# Editing a nanobody against a Hyphomicrobiales DNA primase

Target, DNA primase (possibly a single domain of it): MKRRRINFERVASAALAAAPSIVSRWLPDGRREGVEWVARNPKRGDRRHGSLKINLSTGKWADFATGDGGRDLVALAAFLFDLKQPEAAEKVAGMLGVMAYDD

Starting nanobody (VHH): EVQLVESGGGLVQPGGSLTLSCAASGFTFSDNWMAWYRQAPGKKRELVAYIDDDGDTDYMDSVKGRFTISRDNAKNSVYLQMNSLRAEDTAVYYCAKLDMSGGSFTESTIDYWGQGTLVTVSS

The predicted pose of the binder on its target:
Amino acid sequence: MKRRRINFERVASAALAAAPSIVSRWLPDGRREGVEWVARNPKRGDRRHGSLKINLSTGKWADFATGDGGRDLVALAAFLFDLKQPEAAEKVAGMLGVMAYDD
Amino acid sequence: EVQLVESGGGLVQPGGSLTLSCAASGFTFSDNWMAWYRQAPGKKRELVAYIDDDGDTDYMDSVKGRFTISRDNAKNSVYLQMNSLRAEDTAVYYCAKLDMSGGSFTESTIDYWGQGTLVTVSS
Repeated sequence: MKRRRINFERVASAALAAAPSIVSRWLPDGRREGVEWVARNPKRGDRRHGSLKINLSTGKWADFATGDGGRDLVALAAFLFDLKQPEAAEKVAGMLGVMAYDD
Repeated sequence: EVQLVESGGGLVQPGGSLTLSCAASGFTFSDNWMAWYRQAPGKKRELVAYIDDDGDTDYMDSVKGRFTISRDNAKNSVYLQMNSLRAEDTAVYYCAKLDMSGGSFTESTIDYWGQGTLVTVSS
């Protein structure tokens, strides 16, 4: 059976609809500041707080101190859990109960 | 071949303004996220602002409300309007094309850096 194309947009949209609960689960040391979740970047070895920011309305995120960022919560999962983008989409889809693949 | 040419830097007093420009070529400009990074003497390079292909933006905290990133897809150009400049804004400013093929970008995966444009904020 051939692997079909992953619908990244569908998975990312489903994740965004649940963004506050997902992001607070993934980054429990963070806090909400307006439309953003502000957290320590777990990929950094320092103790500075608040360098990683996730926009809960768009799903875009960045760490301006390291110069990293991403398009959506699927990319955030890939970043946080050291996954390739397709694997992250599959795991996020499974967590949300949505179909990762077209057809 | 990707080319990014920054311009518009100079010497300015605190509280002053500058507009930086970045002329881009060698790629489909309108499909790409663009960013400004800066590097102060003795410091590591940091992300200042980005603008995605739909025109959405975000900024580092210390420049929010003072800096505005924008793009002109007809001119293949990115701009950084810098107002209310402070001494800590002194740096070489670089524009960058962000590779979003994996859904995210990192500074280490940026494959082209121009010479940048120096901004000096000094009384």

The site centres on the target stretch from Lys60 to Arg71. It presents Phe64 on a loop, followed by a glycine-rich strand, Gly67 to Gly70, whose backbone is accessible for hydrogen bonding. The nanobody lays CDR3 along this strand, while CDR2 and framework residues surround target Phe64 and form salt bridges with target Glu36, Lys53 and Lys60.

All structures and outcomes here come from computation, not experiment. Each variant is built from and compared with the incumbent, the best design so far. Edits are always to the binder, and numbering is sequential along each chain rather than by an antibody scheme.

## Variant 1

Gly103→Asp + Phe105→Ile is predicted to be strongly deleterious. In the starting design, these CDR3 residues make backbone hydrogen bonds with target Arg71 and Gly69 respectively, and the phenyl ring covers target Gly67 to Gly69. The variant cannot be placed reliably, so the contacts do not show which edit is responsible. The starting design remains the incumbent.

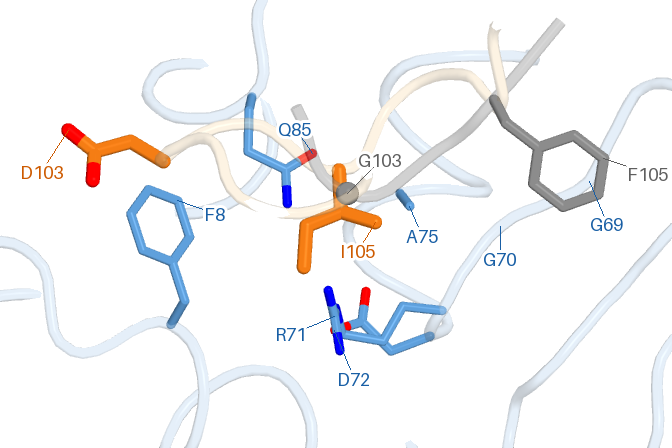
Gly103→Asp + Phe105→Ile laid onto the earlier pose near target Gly69, Gly70 and Arg71, with old side chains gray, new ones orange and target residues blue. Each close-up shows one of several predicted models, with close polar atoms joined by dashes; the text goes by what most predictions agree on, which may be fewer bonds.

## Variant 2

With Asp58→Leu + Phe105→Tyr, the modelled interface deteriorates sharply, and neither edit is kept. The first removes a charge beside target Glu36 and Phe64, and the second adds a hydroxyl to the ring lying on the target strand. No dependable binding geometry emerges to separate their effects.

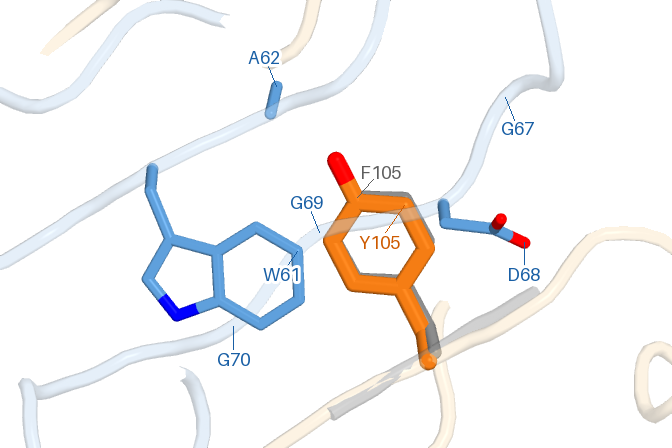
Phe105→Tyr beside target Trp61, Ala62 and Gly67 to Gly70.

## Variant 3

Met100→Leu + Phe105→Trp is predicted to be beneficial. Leucine rests on target Gly70 and Arg71, as methionine does. Tryptophan keeps the backbone bond to target Gly69, extends the packing to target Ala62 and Gly70, and hydrogen-bonds to the backbone of target Gly67. A broad indole with an NH donor plausibly suits this flat strand, although the edits are not separated here.

Elsewhere, binder Tyr50 reaches target Ala62 and the backbone of binder Tyr59 bonds to target Lys53. Against that, binder Glu107 loses its backbone bond to target Gly67, and binder Asp61 nears the like-charged target Glu33. Both edits carry forward.

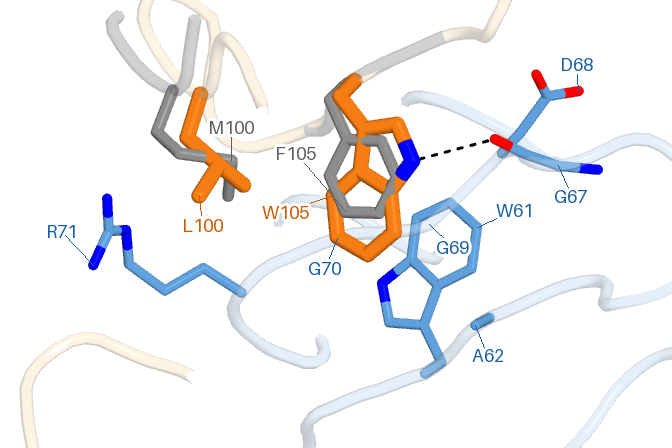
Met100→Leu + Phe105→Trp with target Ala62 and Gly67 to Arg71.

## Variant 4

The predicted effect of Glu107→Gln is positive. Glutamine retains the contact with target Gly67 and the backbone bond to target Asp68, and adds a hydrogen bond to the backbone of target Thr66. The backbone of binder Leu100 also gains a bond to target Arg71. The amide probably helps by supplying a donor and removing negative charge near target Asp68. This variant becomes the incumbent.

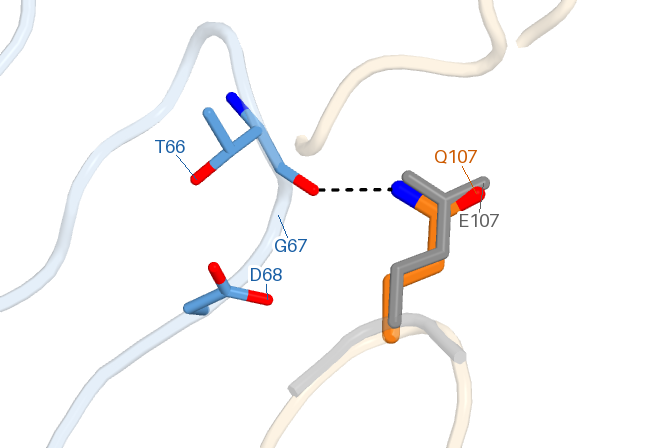
Glu107→Gln next to target Thr66, Gly67 and Asp68.

## Variant 5

Leu100→Phe is predicted to be neutral. The ring lies against target Arg71 but lacks leucine's backbone bond to that residue and its contact with target Gly70. Aromatic packing on the arginine may offset those losses. The incumbent keeps leucine.

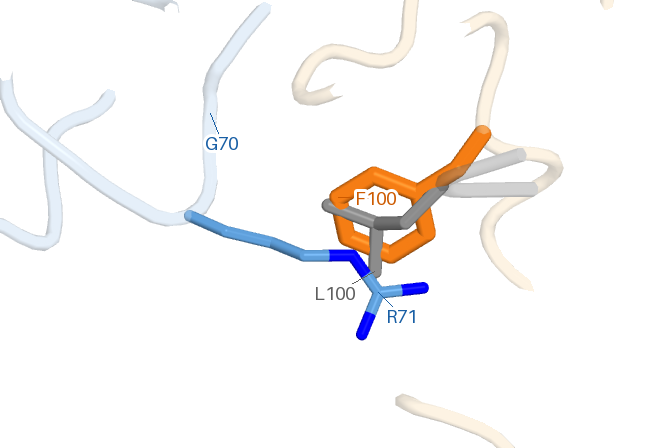
Leu100→Phe beside target Gly70 and Arg71.

## Variant 6

Tyr50→Gln + Ser104→Phe has a negative predicted effect and is dropped. Tyrosine sits against target Ala62 and Phe64, whereas glutamine only grazes the alanine, and binder Asp58 and Tyr59 lose their bonds to target Lys53. Phenylalanine adds target Ala78 and Phe79 to serine's contact with target Trp61, and binder Gln107 gains a backbone bond to target Gly67. The CDR2 losses may outweigh these gains.

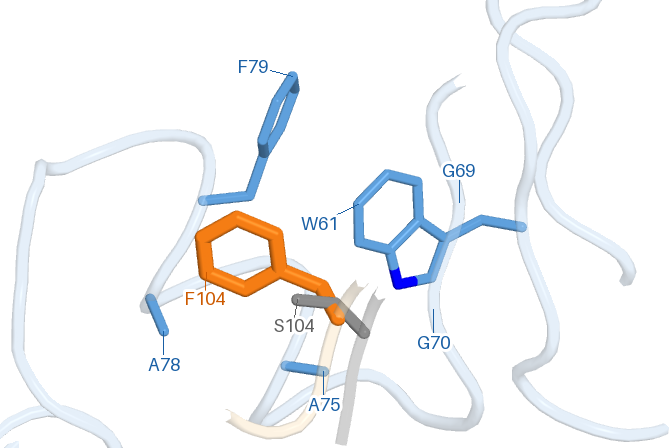
Ser104→Phe among target Trp61, Ala75, Ala78 and Phe79.

## Variant 7

Gly102→Leu + Gly103→Ser leaves the modelled interface about as good as before. Binder position 102 only brushes target Gln85 with either residue. Serine preserves the backbone bond to target Arg71 and adds packing there, but binder Leu100 loses its contact with target Gly70 and its bond to Arg71, and binder Gln107 comes off target Gly67. The incumbent stands.

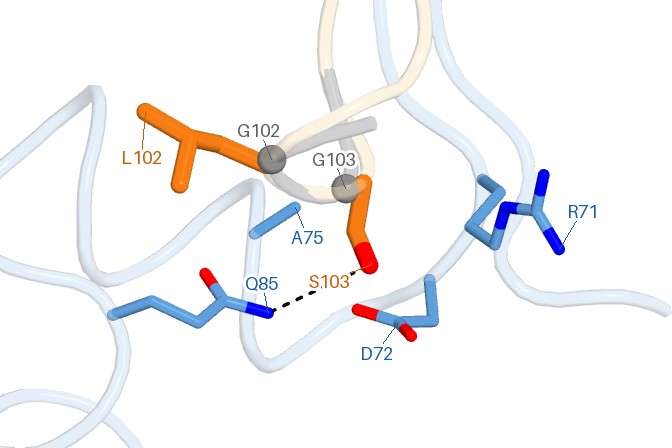
Gly102→Leu + Gly103→Ser near target Arg71, Asp72 and Gln85.

## Variant 8

For Tyr50→His + Gly102→Tyr, the predicted effect is strongly negative. Histidine still meets target Phe64 but no longer reaches target Ala62, while the new tyrosine, like glycine, hardly engages target Gln85. These modest contact changes do not explain so large a decline. Both edits are discarded.

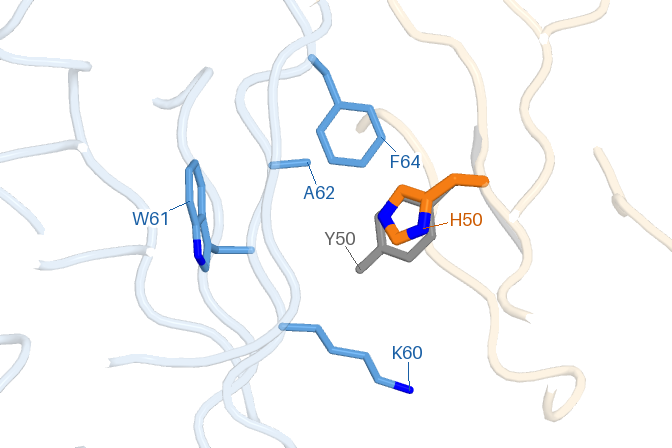
Tyr50→His with target Lys60, Trp61, Ala62 and Phe64.

## Variant 9

Thr106→Ile is predicted to be neutral and is not adopted. Both β-branched residues lean on target Asp68, which suggests that the threonine hydroxyl contributes little.

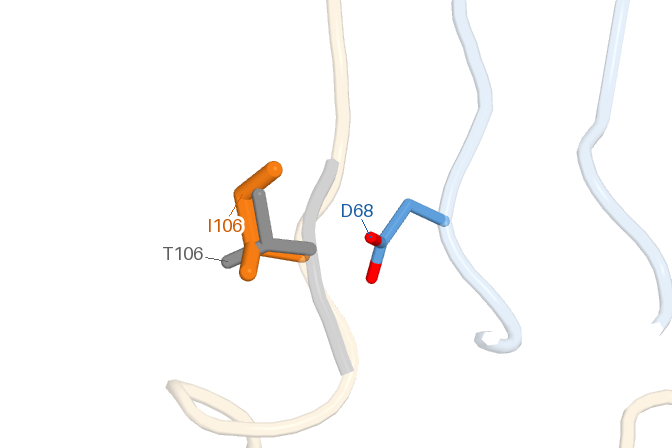
Thr106→Ile beside target Asp68.

## Variant 10

Asp111→Lys has no appreciable predicted effect. Neither residue makes a lasting contact with the target, which is probably why this CDR3 position tolerates a charge reversal. The incumbent is unchanged.

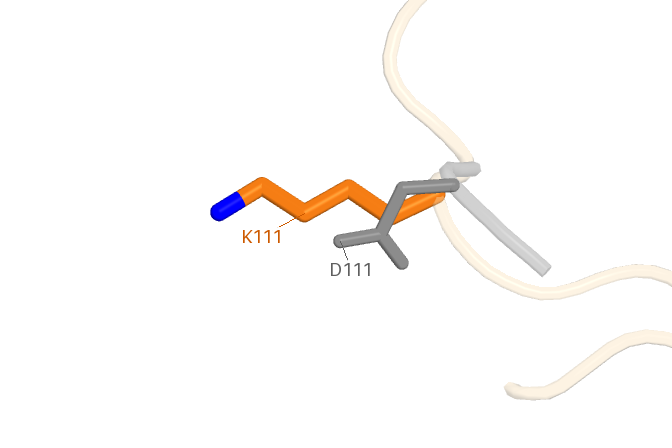
Asp111→Lys, with no target residue close enough to draw.

## Variant 11

With Trp105→Tyr + Gln107→Phe, the modelled interface deteriorates severely. Tyrosine makes only glancing contacts in place of tryptophan's packing and hydrogen bonds. Phenylalanine takes over the backbone bond to target Gly69 and covers target Gly67 to Gly69, suggesting that CDR3 slips along the strand. Glutamine's bonds to target Thr66 and Asp68 disappear, as does the salt bridge from binder Asp58 to target Lys53. Neither edit is retained.

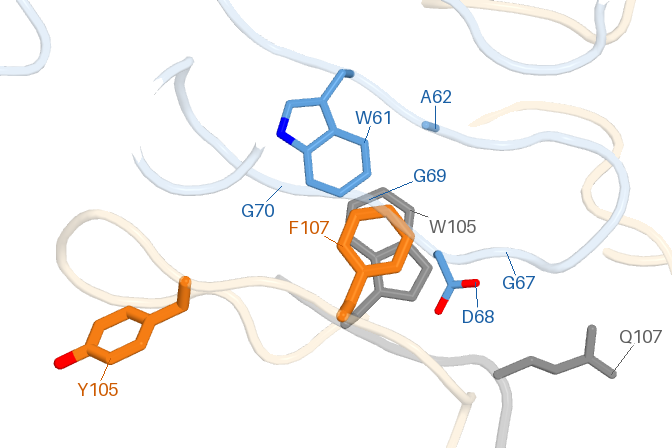
Trp105→Tyr + Gln107→Phe, with the old binder laid onto the new pose, near target Ala62 and Gly67 to Gly70.

## Variant 12

Leu100→Met, a return to the starting residue, is predicted to be neutral. Methionine only skims target Arg71, giving up leucine's packing and backbone bond at little apparent cost. This points to tryptophan as the likely source of the gain in variant 3. Leucine stays in the incumbent.

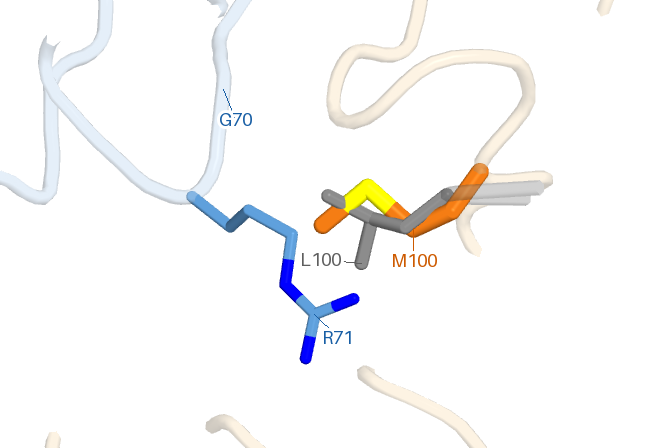
Leu100→Met next to target Gly70 and Arg71.

## Variant 13

Asp58→Arg is predicted to be highly deleterious. In the incumbent, aspartate sits near the like-charged target Glu36, but also pairs with target Lys53 and touches target Phe64. Arginine trades these for a salt bridge to target Glu36 and a bond to the backbone of target Lys60, while binder Tyr59 loses its bond to target Lys53. The original network appears to be worth more than relief of the repulsion, and aspartate stays.

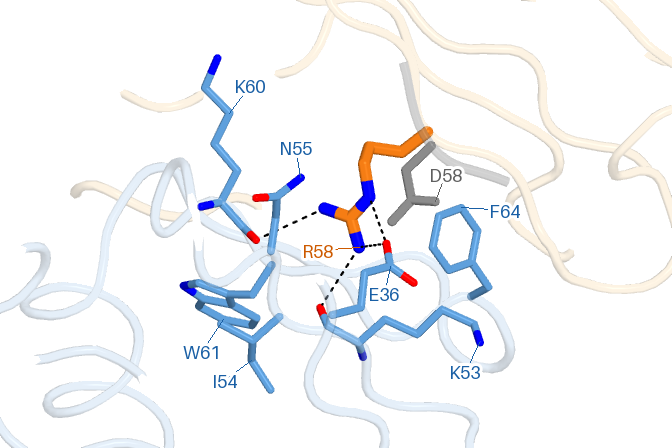
Asp58→Arg among target Glu36, Lys53, Lys60 and Phe64.

## Variant 14

The predicted effect of Tyr59→Trp + Ser104→Thr is negligible. Binder position 59 bonds to target Lys53 through its backbone, which tryptophan also does. Threonine keeps the contact with target Trp61 and adds target Gly70 and Ala75, while binder Lys64 loses both its salt bridge to target Glu36 and its unfavorable approach to target Lys53. The edits are not carried forward.

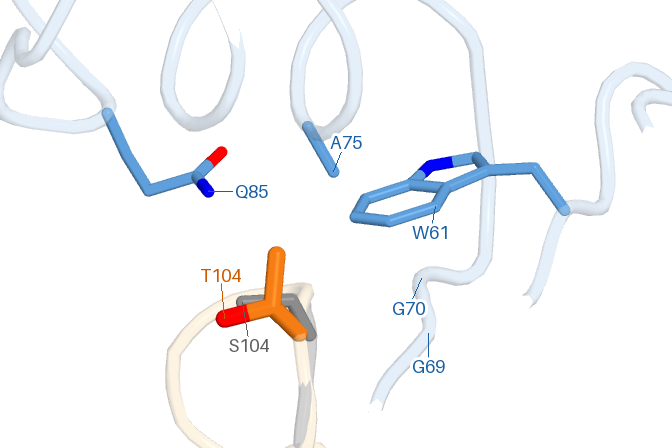
Ser104→Thr near target Trp61, Gly70 and Ala75.

## Variant 15

Tyr50→Lys + Thr106→Asp has a large negative predicted effect, so the incumbent holds. With no trustworthy model of this complex, any explanation is tentative. Lysine replaces an aromatic ring that lies on target Ala62 and Phe64, and aspartate brings negative charge to a position facing target Asp68. Either could be costly.

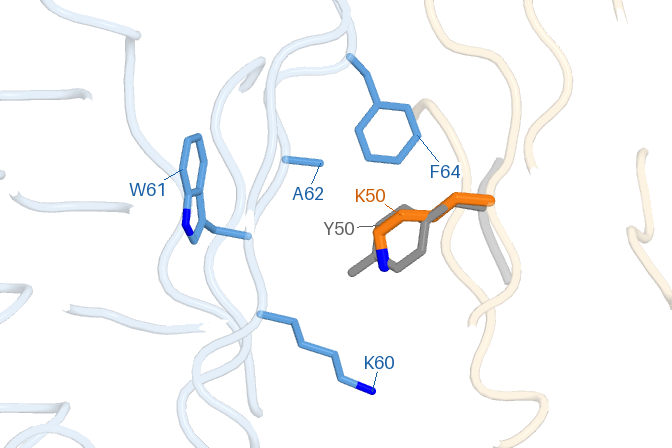
Tyr50→Lys with target Lys60, Ala62 and Phe64.

## Variant 16

After Asp52→Tyr + Asp58→Gly, the modelled interface deteriorates greatly. Tyrosine replaces a salt bridge to target Lys60 with packing, although binder Asp54 picks up that pairing. Glycine loses the bridge to target Lys53 and most contact with target Phe64, and binder Tyr59 again releases target Lys53. This echoes variant 13, but either edit may contribute. Both are dropped.

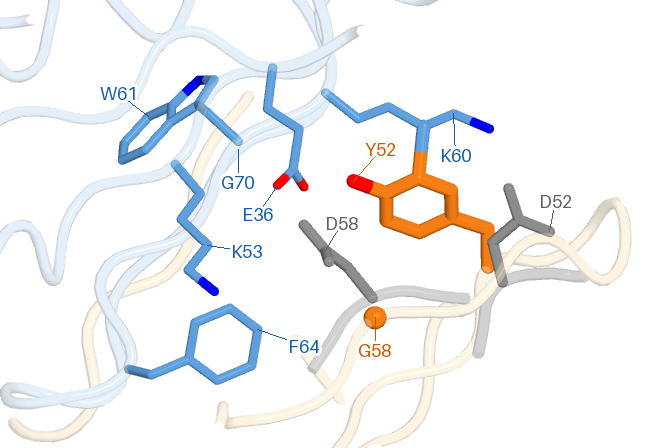
Asp52→Tyr + Asp58→Gly near target Glu36, Lys53, Lys60 and Phe64.

## Variant 17

With Leu100→Phe + Thr106→Ile, the modelled interface improves. Phenylalanine covers target Gly70 and Arg71, without leucine's backbone bond to the arginine, and isoleucine rests on target Asp68 as threonine does. Each edit alone is predicted to be neutral (variants 5 and 9), so the benefit seems to need the pair, though the contacts do not clearly show why. Both join the incumbent.

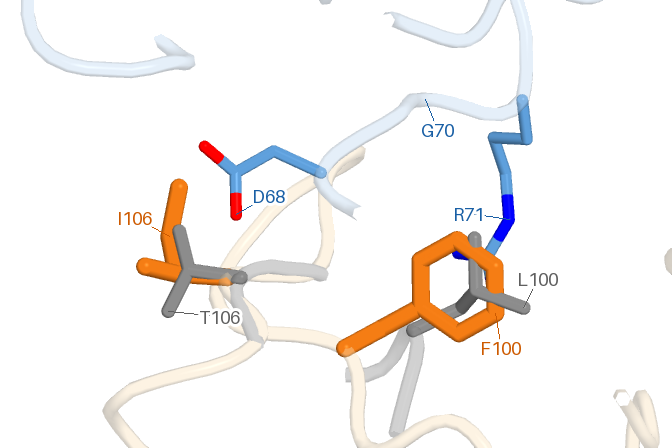
Leu100→Phe + Thr106→Ile beside target Asp68, Gly70 and Arg71.

## Variant 18

Gly103→Asn + Trp105→Leu is predicted to be strongly deleterious. Asparagine keeps the backbone bond to target Arg71, packs against it and adds a hydrogen bond to target Asp72. Leucine preserves only the backbone bond to target Gly69, and binder Asp58 loses its bridge to target Lys53. Removal of the indole is the likelier cause, though it is not tested alone. Neither edit is kept.

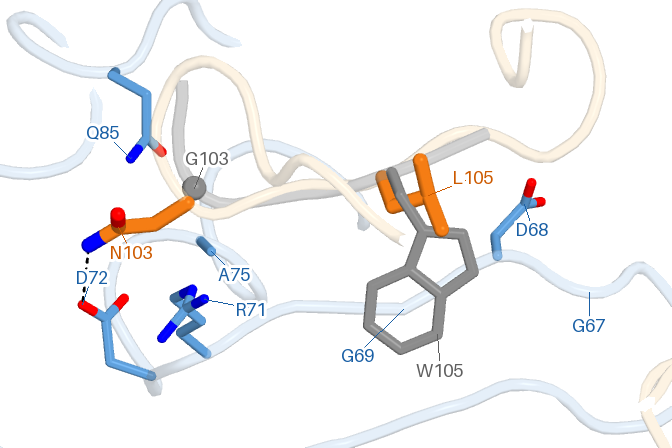
Gly103→Asn + Trp105→Leu with target Gly67 to Gly69, Arg71 and Asp72.

## The resulting design

The best design is variant 17, whose modelled interface is confidently placed and far better than that of the start. Its net edits, all in CDR3, are Met100→Phe + Phe105→Trp + Thr106→Ile + Glu107→Gln.

Final sequence: EVQLVESGGGLVQPGGSLTLSCAASGFTFSDNWMAWYRQAPGKKRELVAYIDDDGDTDYMDSVKGRFTISRDNAKNSVYLQMNSLRAEDTAVYYCAKLDFSGGSWIQSTIDYWGQGTLVTVSS

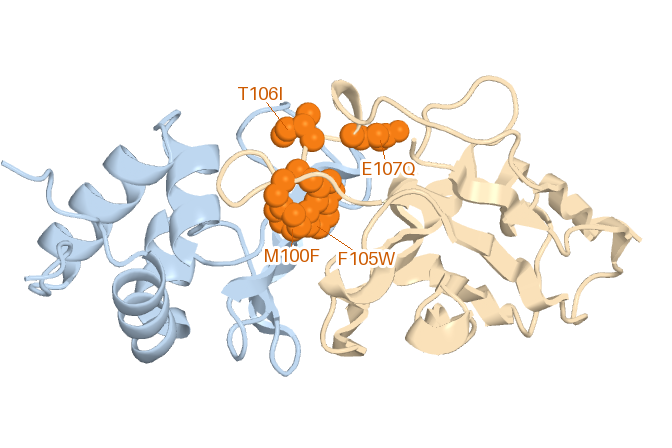
The whole final complex, with the target pale blue, the binder pale orange and side chains that differ from the start as orange spheres.

## What this target wants from a binder

Along the target's glycine-rich strand, the predictions favor flat packing and hydrogen bonds to the backbone. Binder Trp105 supplies both, and Gln107 adds a neutral donor for target Thr66. Backbone pairing from binder positions 103 and 105 to target Arg71 and Gly69 appears to align the loop. Hydrophobic Phe100 and Ile106 in the binder are favored as a pair.

Around target Phe64, the predictions favor keeping the aromatic binder Tyr50, which sits there with framework Leu47 and Met60. They also favor keeping the binder's acidic residues, with Asp52 and Asp56 facing target Lys60, and Asp58 and Asp61 facing target Lys53. Of these, only Asp58 is tested alone. Binder Trp33 and Tyr37 also contribute contacts but are never edited.

Every variant that replaces binder Tyr50 or Asp58, or puts isoleucine, leucine or tyrosine at position 105, is predicted to be deleterious. These changes are best avoided, bearing in mind that most come with a second edit. Variants that add contacts at binder positions 103 and 104 show no predicted gain, so a new contact should be weighed against what shifts elsewhere.